# Mutations in a helical minibinder against the copper chaperone PCu(A)C

The binder covered a β-sheet face of PCu(A)C, a copper chaperone from Sphingomonadaceae, together with the adjoining loops. This surface carried exposed methionines and histidines, bordered by charged residues.

Target sequence: MGVAAMALASCSPPKELSVDGAWVRLGAVTGRPAAAYFTVHGGPTPATLISATTDVAIRSEMHETMDKGGMSTMTPLAKVEIPANTDVAFAPGGRHVMLFDMNSGIKPADRVTLTFAFADGTRIINNATVVAAGTPVGK

Starting binder, 69 residues in three helices: DLEEYEKAFKKIEKDFKKLLDESNINLSKDDEEFAFFLFEELFNKYFEDGKLSKEELKEEMKKIIKGFQ

Computed backbone of the complex, before any changes:
């Protein structure tokens, strides 16, 4: 009777489902929707993102922008599949979350809470930095 | 700064509205919001990047409008 516990030195730990890099860009004028951007890091099993919400906006919607055939289009996304071990980005020119009727007291440099809900009932909460319209992208 | 941004935005938005009017598209409320959202993303790129000429900006605005025809 004796179990030798061997510490396995692996190159990296298993990746878990997570969200980071969250930020919100305010609309160009008061009353216009803001946009939320972030990266979802897939864990060891596939996941499905079903919403991204915040208590400082009345509603939110996921969309995807595409340039195709000399046209720019925007399509609603009811859900976003997150493959295992895969990063899925929400970035300008691609996927985003429109935030409608954002609280007018929210100003650049404020932080707001984003809640990410997944189909299996998982909820991930992140703080997002608010930036002014016209703030450079690509950071 | 915000003042410079807002002044430039209002001028270019007027051009976008004119292009929309000239297109004779009947946009739903949702599609109108989406078109202006796309316009705002385009304007932010123009304002931040400085690599788009005003002529290129106009062509990109037409691509947005074409996406709703």
């Amino acid at each position: 009777m004796g179990v030798a516990a061997m510490a396995l030195a692996s190159c990296s730990p298993p990746k878990e489902l997570s969200v980071d890099g969250a930020w919100v860009r305010l609309g160009a004028v008061t009353g216009r929707p803001a946009a939320a951007y972030f990266t979802v890091h897939g864990g060891p099993t596939p996941a499905t993102l079903i919403s991204a919400t915040t208590d400082v906006a009345i509603r939110s919607e996921m969309h995807e922008t595409m340039d195709k055939g000399g046209m720019s289009t925007m399509t609603p996304l009811a859900k976003v599949e997150i493959p295992a071990n895969t990063d899925v980005a929400f970035a300008p020119g691609g996927r985003h979350v429109m935030l409608f009727d954002m609280n007018s007291g929210i100003k650049p440099a404020d932080r707001v809470t984003l809640t990410f809900a997944f189909a299996d009932g998982t909820r991930i909460i992140n703080n997002a930095t608010v930036v002014a319209a016209g703030t450079p992208v690509g950071k | 700064d915000l003042e410079e941004y807002e002044k430039a935005f209002k001028k270019i938005e007027k051009d976008f509205k004119k292009l929309l009017d000239e297109s004779n598209i009947n946009l739903s409320k949702d599609d109108e919001e989406f078109a202006f959202f796309l316009f705002e993303e385009l304007f932010n790129k123009y304002f931040e990047d400085g690599k788009l000429s005003k002529e290129e900006l106009k062509e990109e605005m037409k691509k947005i409008i074409k996406g709703f025809q």

Nothing was tested at the bench, so all structures and binding effects described here are computed predictions. A script chose the mutations, and each candidate was built on and compared with the baseline, the best design up to that point.

## F37D + L38N

In binder helix 2, Phe37 lay against target Ala35, Met74, His96 and Met98, while Leu38 covered target Thr65, Ser72, Thr73 and Met74. Replacing them with aspartate and asparagine was predicted to be harmful, and the starting design remained the baseline. Asp37 hydrogen-bonded to target His63 and His96, and Asn38 to target Ser72. These bonds probably did not repay the cost of burying polar groups against methionines.

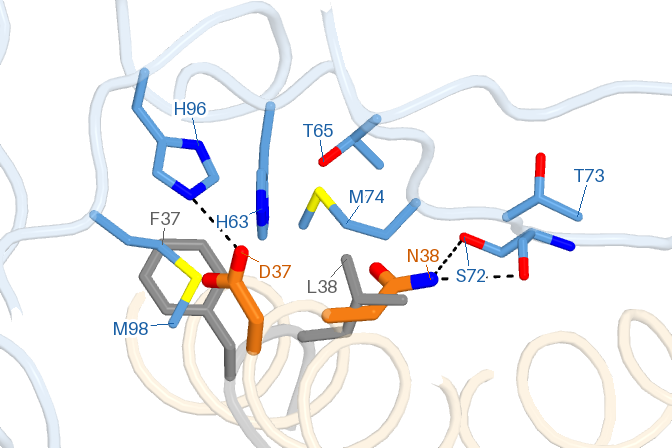
F37D + L38N beside target His63, Ser72, Met74 and His96, with old side chains gray, new ones orange and target residues blue. Each close-up shows one of several predicted models, with close polar atoms joined by dashes; the text counts only contacts that most of the models share.

## F34Y + E60R

Binder Phe34, which touched target His63, Met74 and Met98, became tyrosine, and Glu60 in helix 3, close to the like-charged target Asp67, became arginine. The pair was predicted to be helpful and entered the baseline. Tyr34 kept the ring contacts and added a hydrogen bond to target Glu61, whereas Arg60 had no stable partner. The new bond, relief of repulsion, or both could explain the gain.

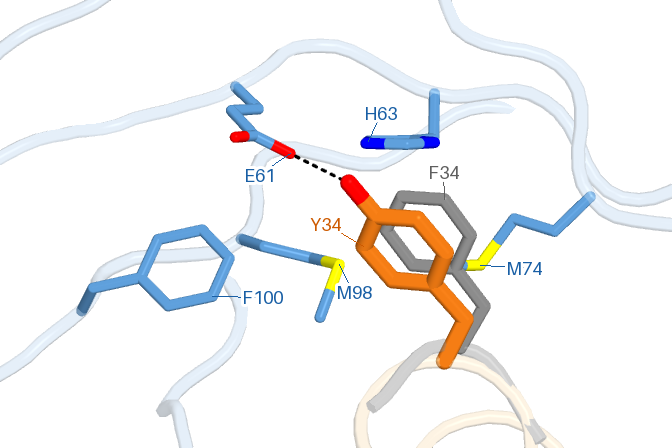
F34Y with target Glu61, His63, Met74 and Met98.

## K63Y + K66Y

Tyrosines replaced two helix 3 lysines resting on target Met71. Binder Lys63 had also touched target Gly70 and shared a backbone hydrogen bond with target Ser72. Predicted to be harmful, the candidate was dropped. Both rings reached target Met71, but position 63 lost its other contacts, suggesting that the bulkier pair fitted this strand poorly.

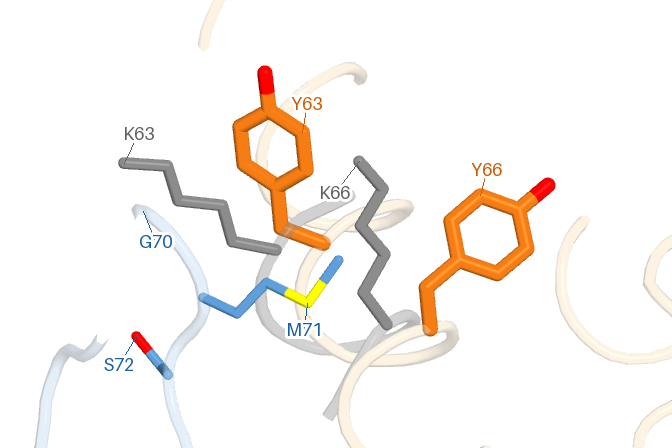
K63Y + K66Y with target Gly70, Met71 and Ser72.

## L2Q + K63M

Binder Leu2, which had no lasting target contact, became glutamine, while Lys63, lying along target Gly70 to Ser72, became methionine. This combination was predicted to be helpful and was carried forward. Met63 preserved the lysine's contacts, including the backbone bond, and also reached target Asp67, which now formed a salt bridge with binder Arg60. Gln2 only grazed target Ala132 and Gly134. A flexible, nonpolar chain may have suited position 63, although neither mutation was tried alone.

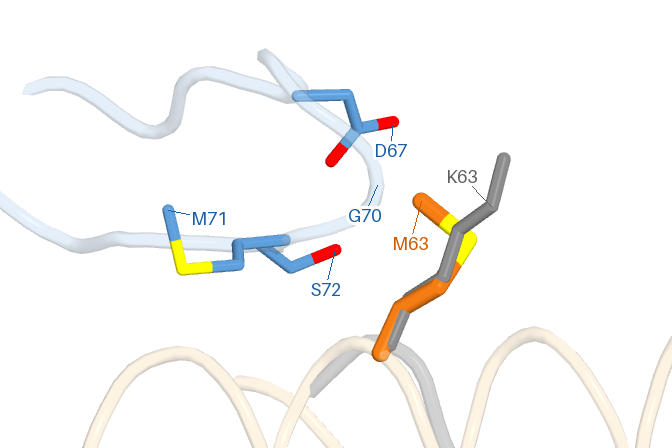
K63M with target Asp67, Gly70, Met71 and Ser72.

## K17W + F37Q

Tryptophan replaced Lys17 of helix 1, near the positive target Arg32, and glutamine replaced binder Phe37 on the methionine-rich patch. The result was predicted to be severely harmful, and neither was kept. Trp17 leaned on target Arg32, which lost its salt bridges to binder Glu13 and Glu40 but gained one to Glu33. Gln37 still touched target Met74 and Met98, but no longer Ala35 or His96. Loss of the aromatic ring was a plausible cause.

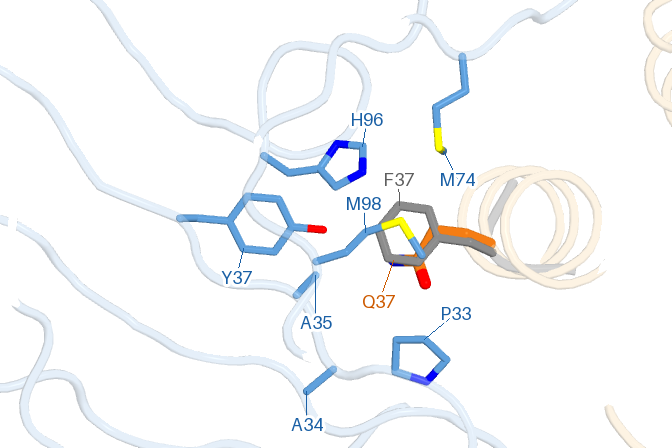
F37Q with target Ala35, Met74, His96 and Met98.

## D30Q + F37S

Binder Asp30, in marginal contact with target Arg59, became glutamine, and Phe37, spanning target Ala35, Met74, His96 and Met98, became serine. This too was predicted to be strongly harmful and was rejected. Gln30 found no partner, Ser37 reached only the methionines, and binder Tyr34 lost its bond to target Glu61. Serine probably left the patch underfilled and unsettled its neighbors.

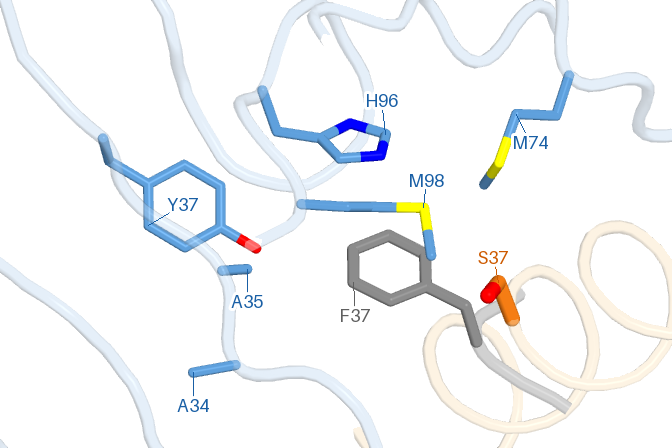
F37S with target Ala35, Met74, His96 and Met98.

## L38S + G67T

Serine replaced binder Leu38, then against target Thr65 and Met74, and threonine replaced Gly67, which skimmed target Met71 to Thr73. The exchange was predicted to be harmless but brought no gain, so the baseline stood. Ser38 hardly reached target Met74, whereas Thr67 settled against target Met71 and Thr73. Added packing from helix 3 may have offset the missing leucine.

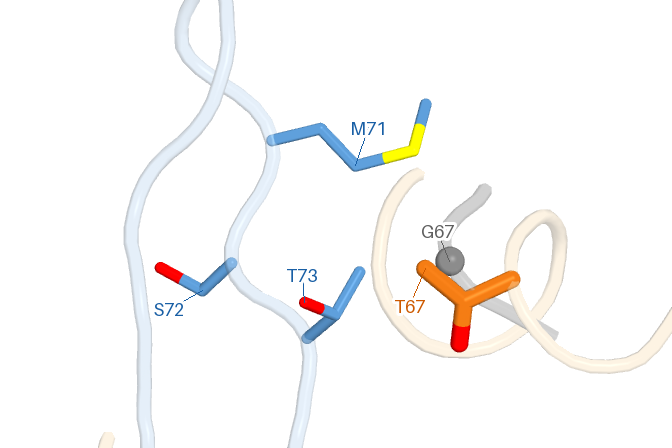
G67T with target Met71, Ser72 and Thr73.

## E32F + E48L

Two helix 2 glutamates became phenylalanine and leucine. Glu32 had no regular target contact, while Glu48 formed a salt bridge with target Arg25 and touched Pro136. The candidate was predicted to be helpful and became the baseline. Binder Phe32 lay against target Arg32, and Leu48 against target Gly134. Elsewhere, binder Gln2 bonded to the target Gly134 backbone, and binder Asp30 took over from Glu33 in pairing with target Arg59. Nonpolar packing at the rim may have outweighed the lost salt bridges, though the two mutations' shares were unresolved.

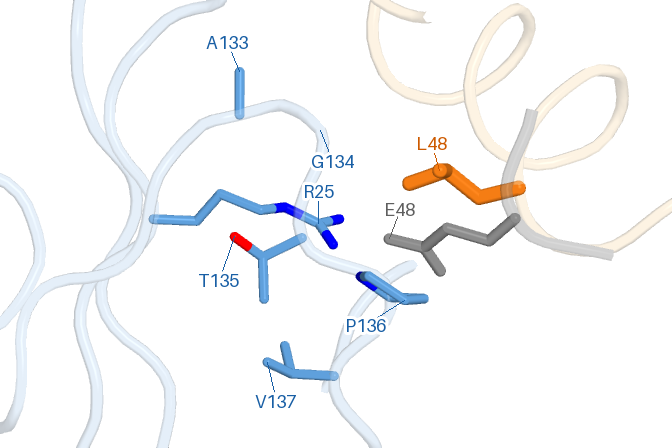
E48L with target Arg25, Gly134 and Pro136.

## E33D + E40R

Binder Glu33, paired with target Arg32 and touching Pro33 and Phe100, was shortened to aspartate. Binder Glu40, against target Ala28, became arginine. Together they were predicted to be very harmful and were discarded. Asp33 retained only target Phe100. Arg40 bonded to the backbone of target Leu26 and Pro33, but binder Phe32 and Phe36 lost their packing on that loop. A long, positive side chain near target Arg32 may have disturbed the fit.

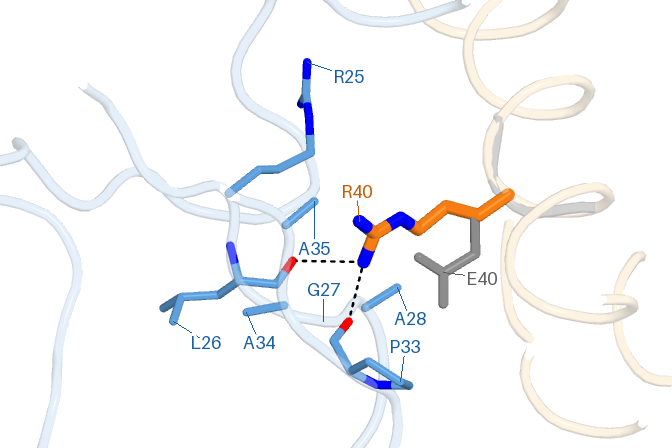
E40R with target Leu26, Ala28 and Pro33.

## K17L + E33D

Leucine replaced binder Lys17, near target Arg32, and aspartate again replaced Glu33, that arginine's salt-bridge partner. The outcome was predicted to be harmless, and the baseline was retained. Leu17 made no steady contact, while Asp33 kept the bridge and the packing on target Pro33 and Phe100. The shorter acid thus seemed tolerable, pointing to E40R as the main problem in the preceding candidate.

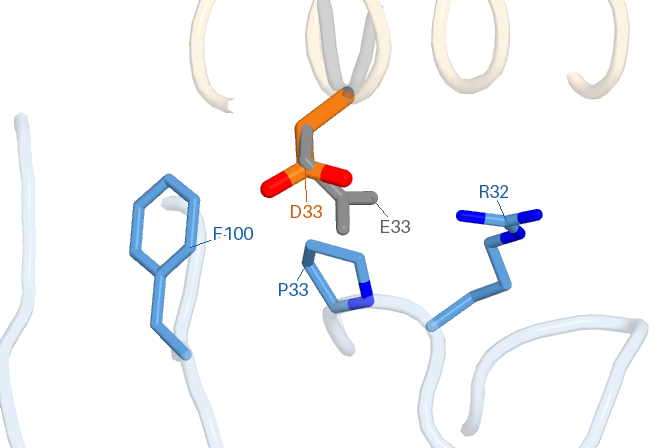
E33D with target Arg32, Pro33 and Phe100.

## L38Q + E40R

Binder Leu38, covering target Thr65 and Ser72 to Met74, became glutamine, and Glu40, beside target Ala28, became arginine. A markedly harmful effect was predicted, and the pair was set aside. Gln38 held only target Met74. Arg40 again bonded to the target Leu26 and Pro33 backbone while binder Phe32 and Phe36 lost loop contacts. Poorer packing in both places probably contributed.

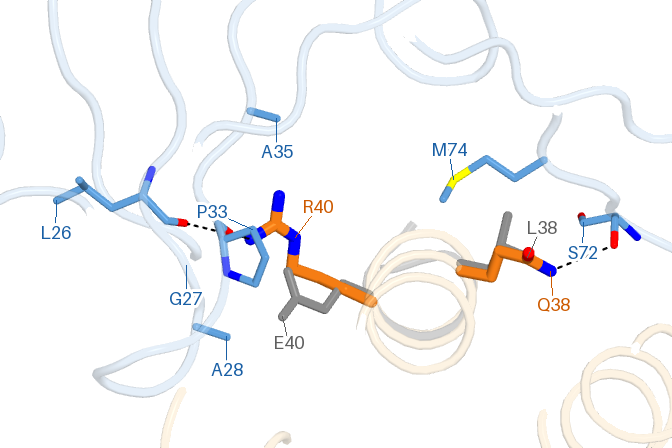
L38Q + E40R with target Leu26, Ala28, Pro33, Ser72 and Met74.

## E6L + E40R

Glu6 of helix 1, without a stable target contact, became leucine, alongside arginine in place of binder Glu40 at target Ala28. This candidate was predicted to be harmful and was not adopted. Leu6 reached target Ala28, and Arg40 bonded to the target Pro33 backbone. However, binder Glu33 lost its bridge to target Arg32, and binder Phe36 left target Val29, again suggesting a poorer fit to the loop.

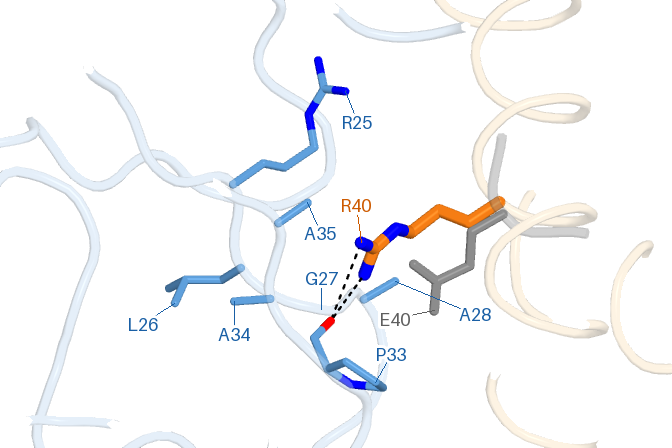
E40R with target Gly27, Ala28 and Pro33.

## E6L + A8E

Neither Glu6 nor Ala8 of the binder consistently touched the target. Changing them to leucine and glutamate was predicted to be harmless, without displacing the baseline. Leu6 merely brushed target Ala28, and Glu8 stayed out of contact. Both positions were probably too peripheral to matter much, although binder Phe9 and Glu40 lost some loop packing.

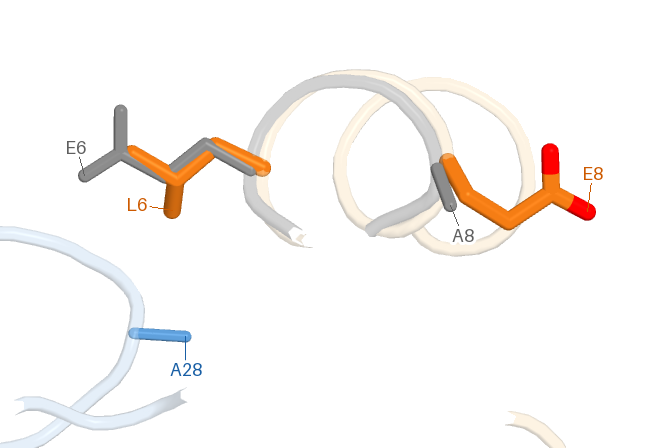
E6L + A8E with target Ala28.

## K17L + E40R

Binder Lys17, near target Arg32, became leucine, and Glu40, resting on target Ala28, became arginine. The pair proved harmful in the prediction and was dropped. Leu17 had no partner, and Arg40 traded target Ala28 for a bond to the target Pro33 backbone. The contacts alone did not explain the decline. Because K17L had been tolerated alongside E33D, the charge reversal at position 40 was the likelier cause.

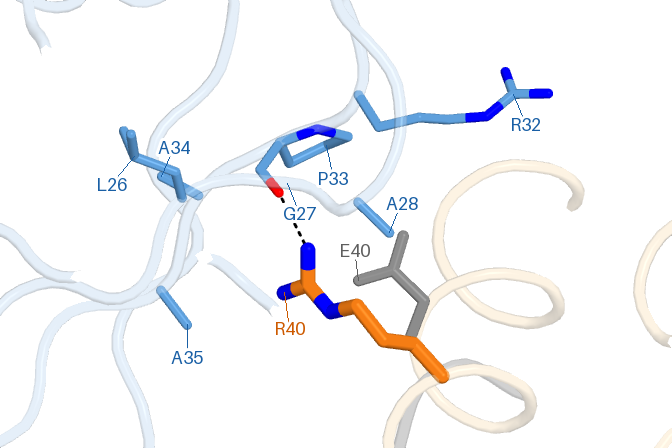
E40R with target Ala28, Arg32 and Pro33.

## E33D + L38Q

Aspartate replaced binder Glu33 at target Arg32, Pro33 and Phe100, and glutamine replaced Leu38 at target Thr65 and Ser72 to Met74. The baseline stayed, as the mutations were predicted to be harmful. Asp33 preserved its contacts, but Gln38 kept only target Met74. Lost packing at position 38 was the probable cost, here without the Thr67 that may have compensated for serine earlier.

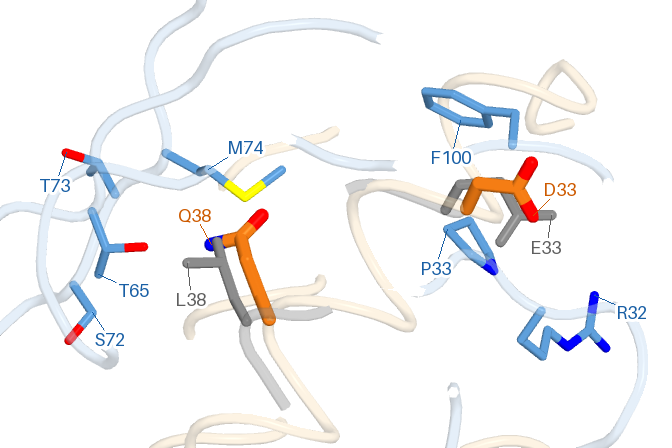
E33D + L38Q with target Arg32, Thr65, Met74 and Phe100.

## F9Y + Y34F

Binder Phe9, against target Ala28 and Val29, gained a hydroxyl, while Tyr34 lost the one that bonded to target Glu61. The swap was predicted to be harmful and was not kept. Phe34 retained its packing without that bond. Tyr9 added a hydrogen bond to target Arg32, which lost its contacts with binder Phe32 and Glu33. Either the missing bond or the rearrangement around the arginine could have been responsible.

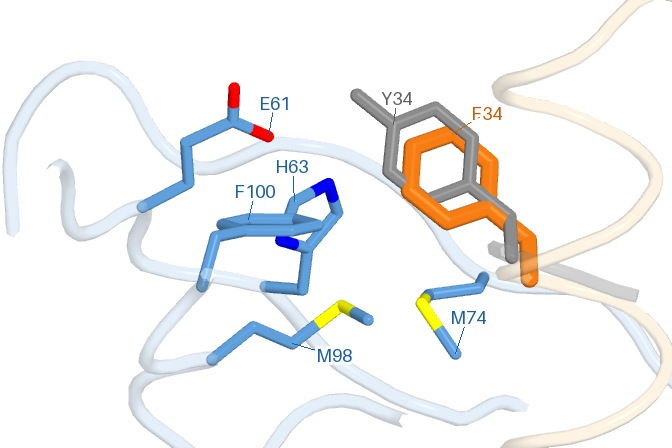
Y34F with target Glu61, His63, Met74 and Met98.

## L2Q + E32F + F34Y + E48L + E60R + K63M

The best design carried these six mutations. It was predicted to be far better than the starting binder, and its interface was modelled with confidence.

Final sequence: DQEEYEKAFKKIEKDFKKLLDESNINLSKDDFEYAFFLFEELFNKYFLDGKLSKEELKERMKMIIKGFQ

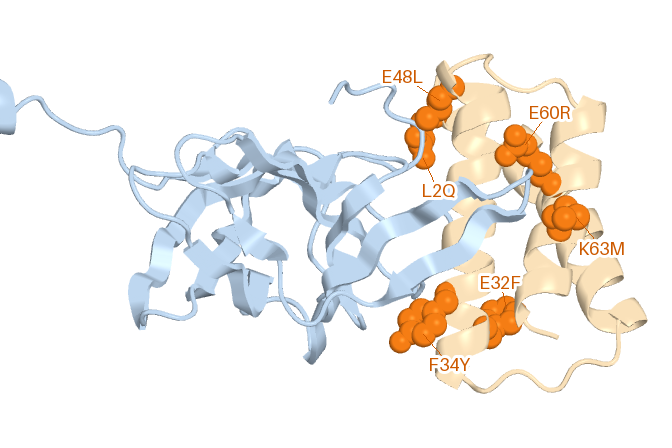
The final complex, with the target pale blue, the binder pale orange and side chains that differ from the start as orange spheres.

The predictions favored an interface centered on binder helix 2. Phe37 covered target Ala35, Met74, His96 and Met98, and every candidate with a polar replacement there fared worse. Beside it, the preferred residues were tyrosine at 34, combining ring packing with a bond to target Glu61, and nonpolar leucine at 38. At binder position 33, either acid could pair with target Arg32.

Around the rim, the predictions favored nonpolar side chains at binder positions 32 and 48, flexible methionine at 63 against target Met71, and arginine at 60 opposite target Asp67, although all were introduced in paired mutations. They disfavored arginine at 40, tyrosines together at 63 and 66, and polar residues at 38 without compensating packing. New hydrogen bonds were generally not predicted to help when they came at the expense of existing nonpolar contacts.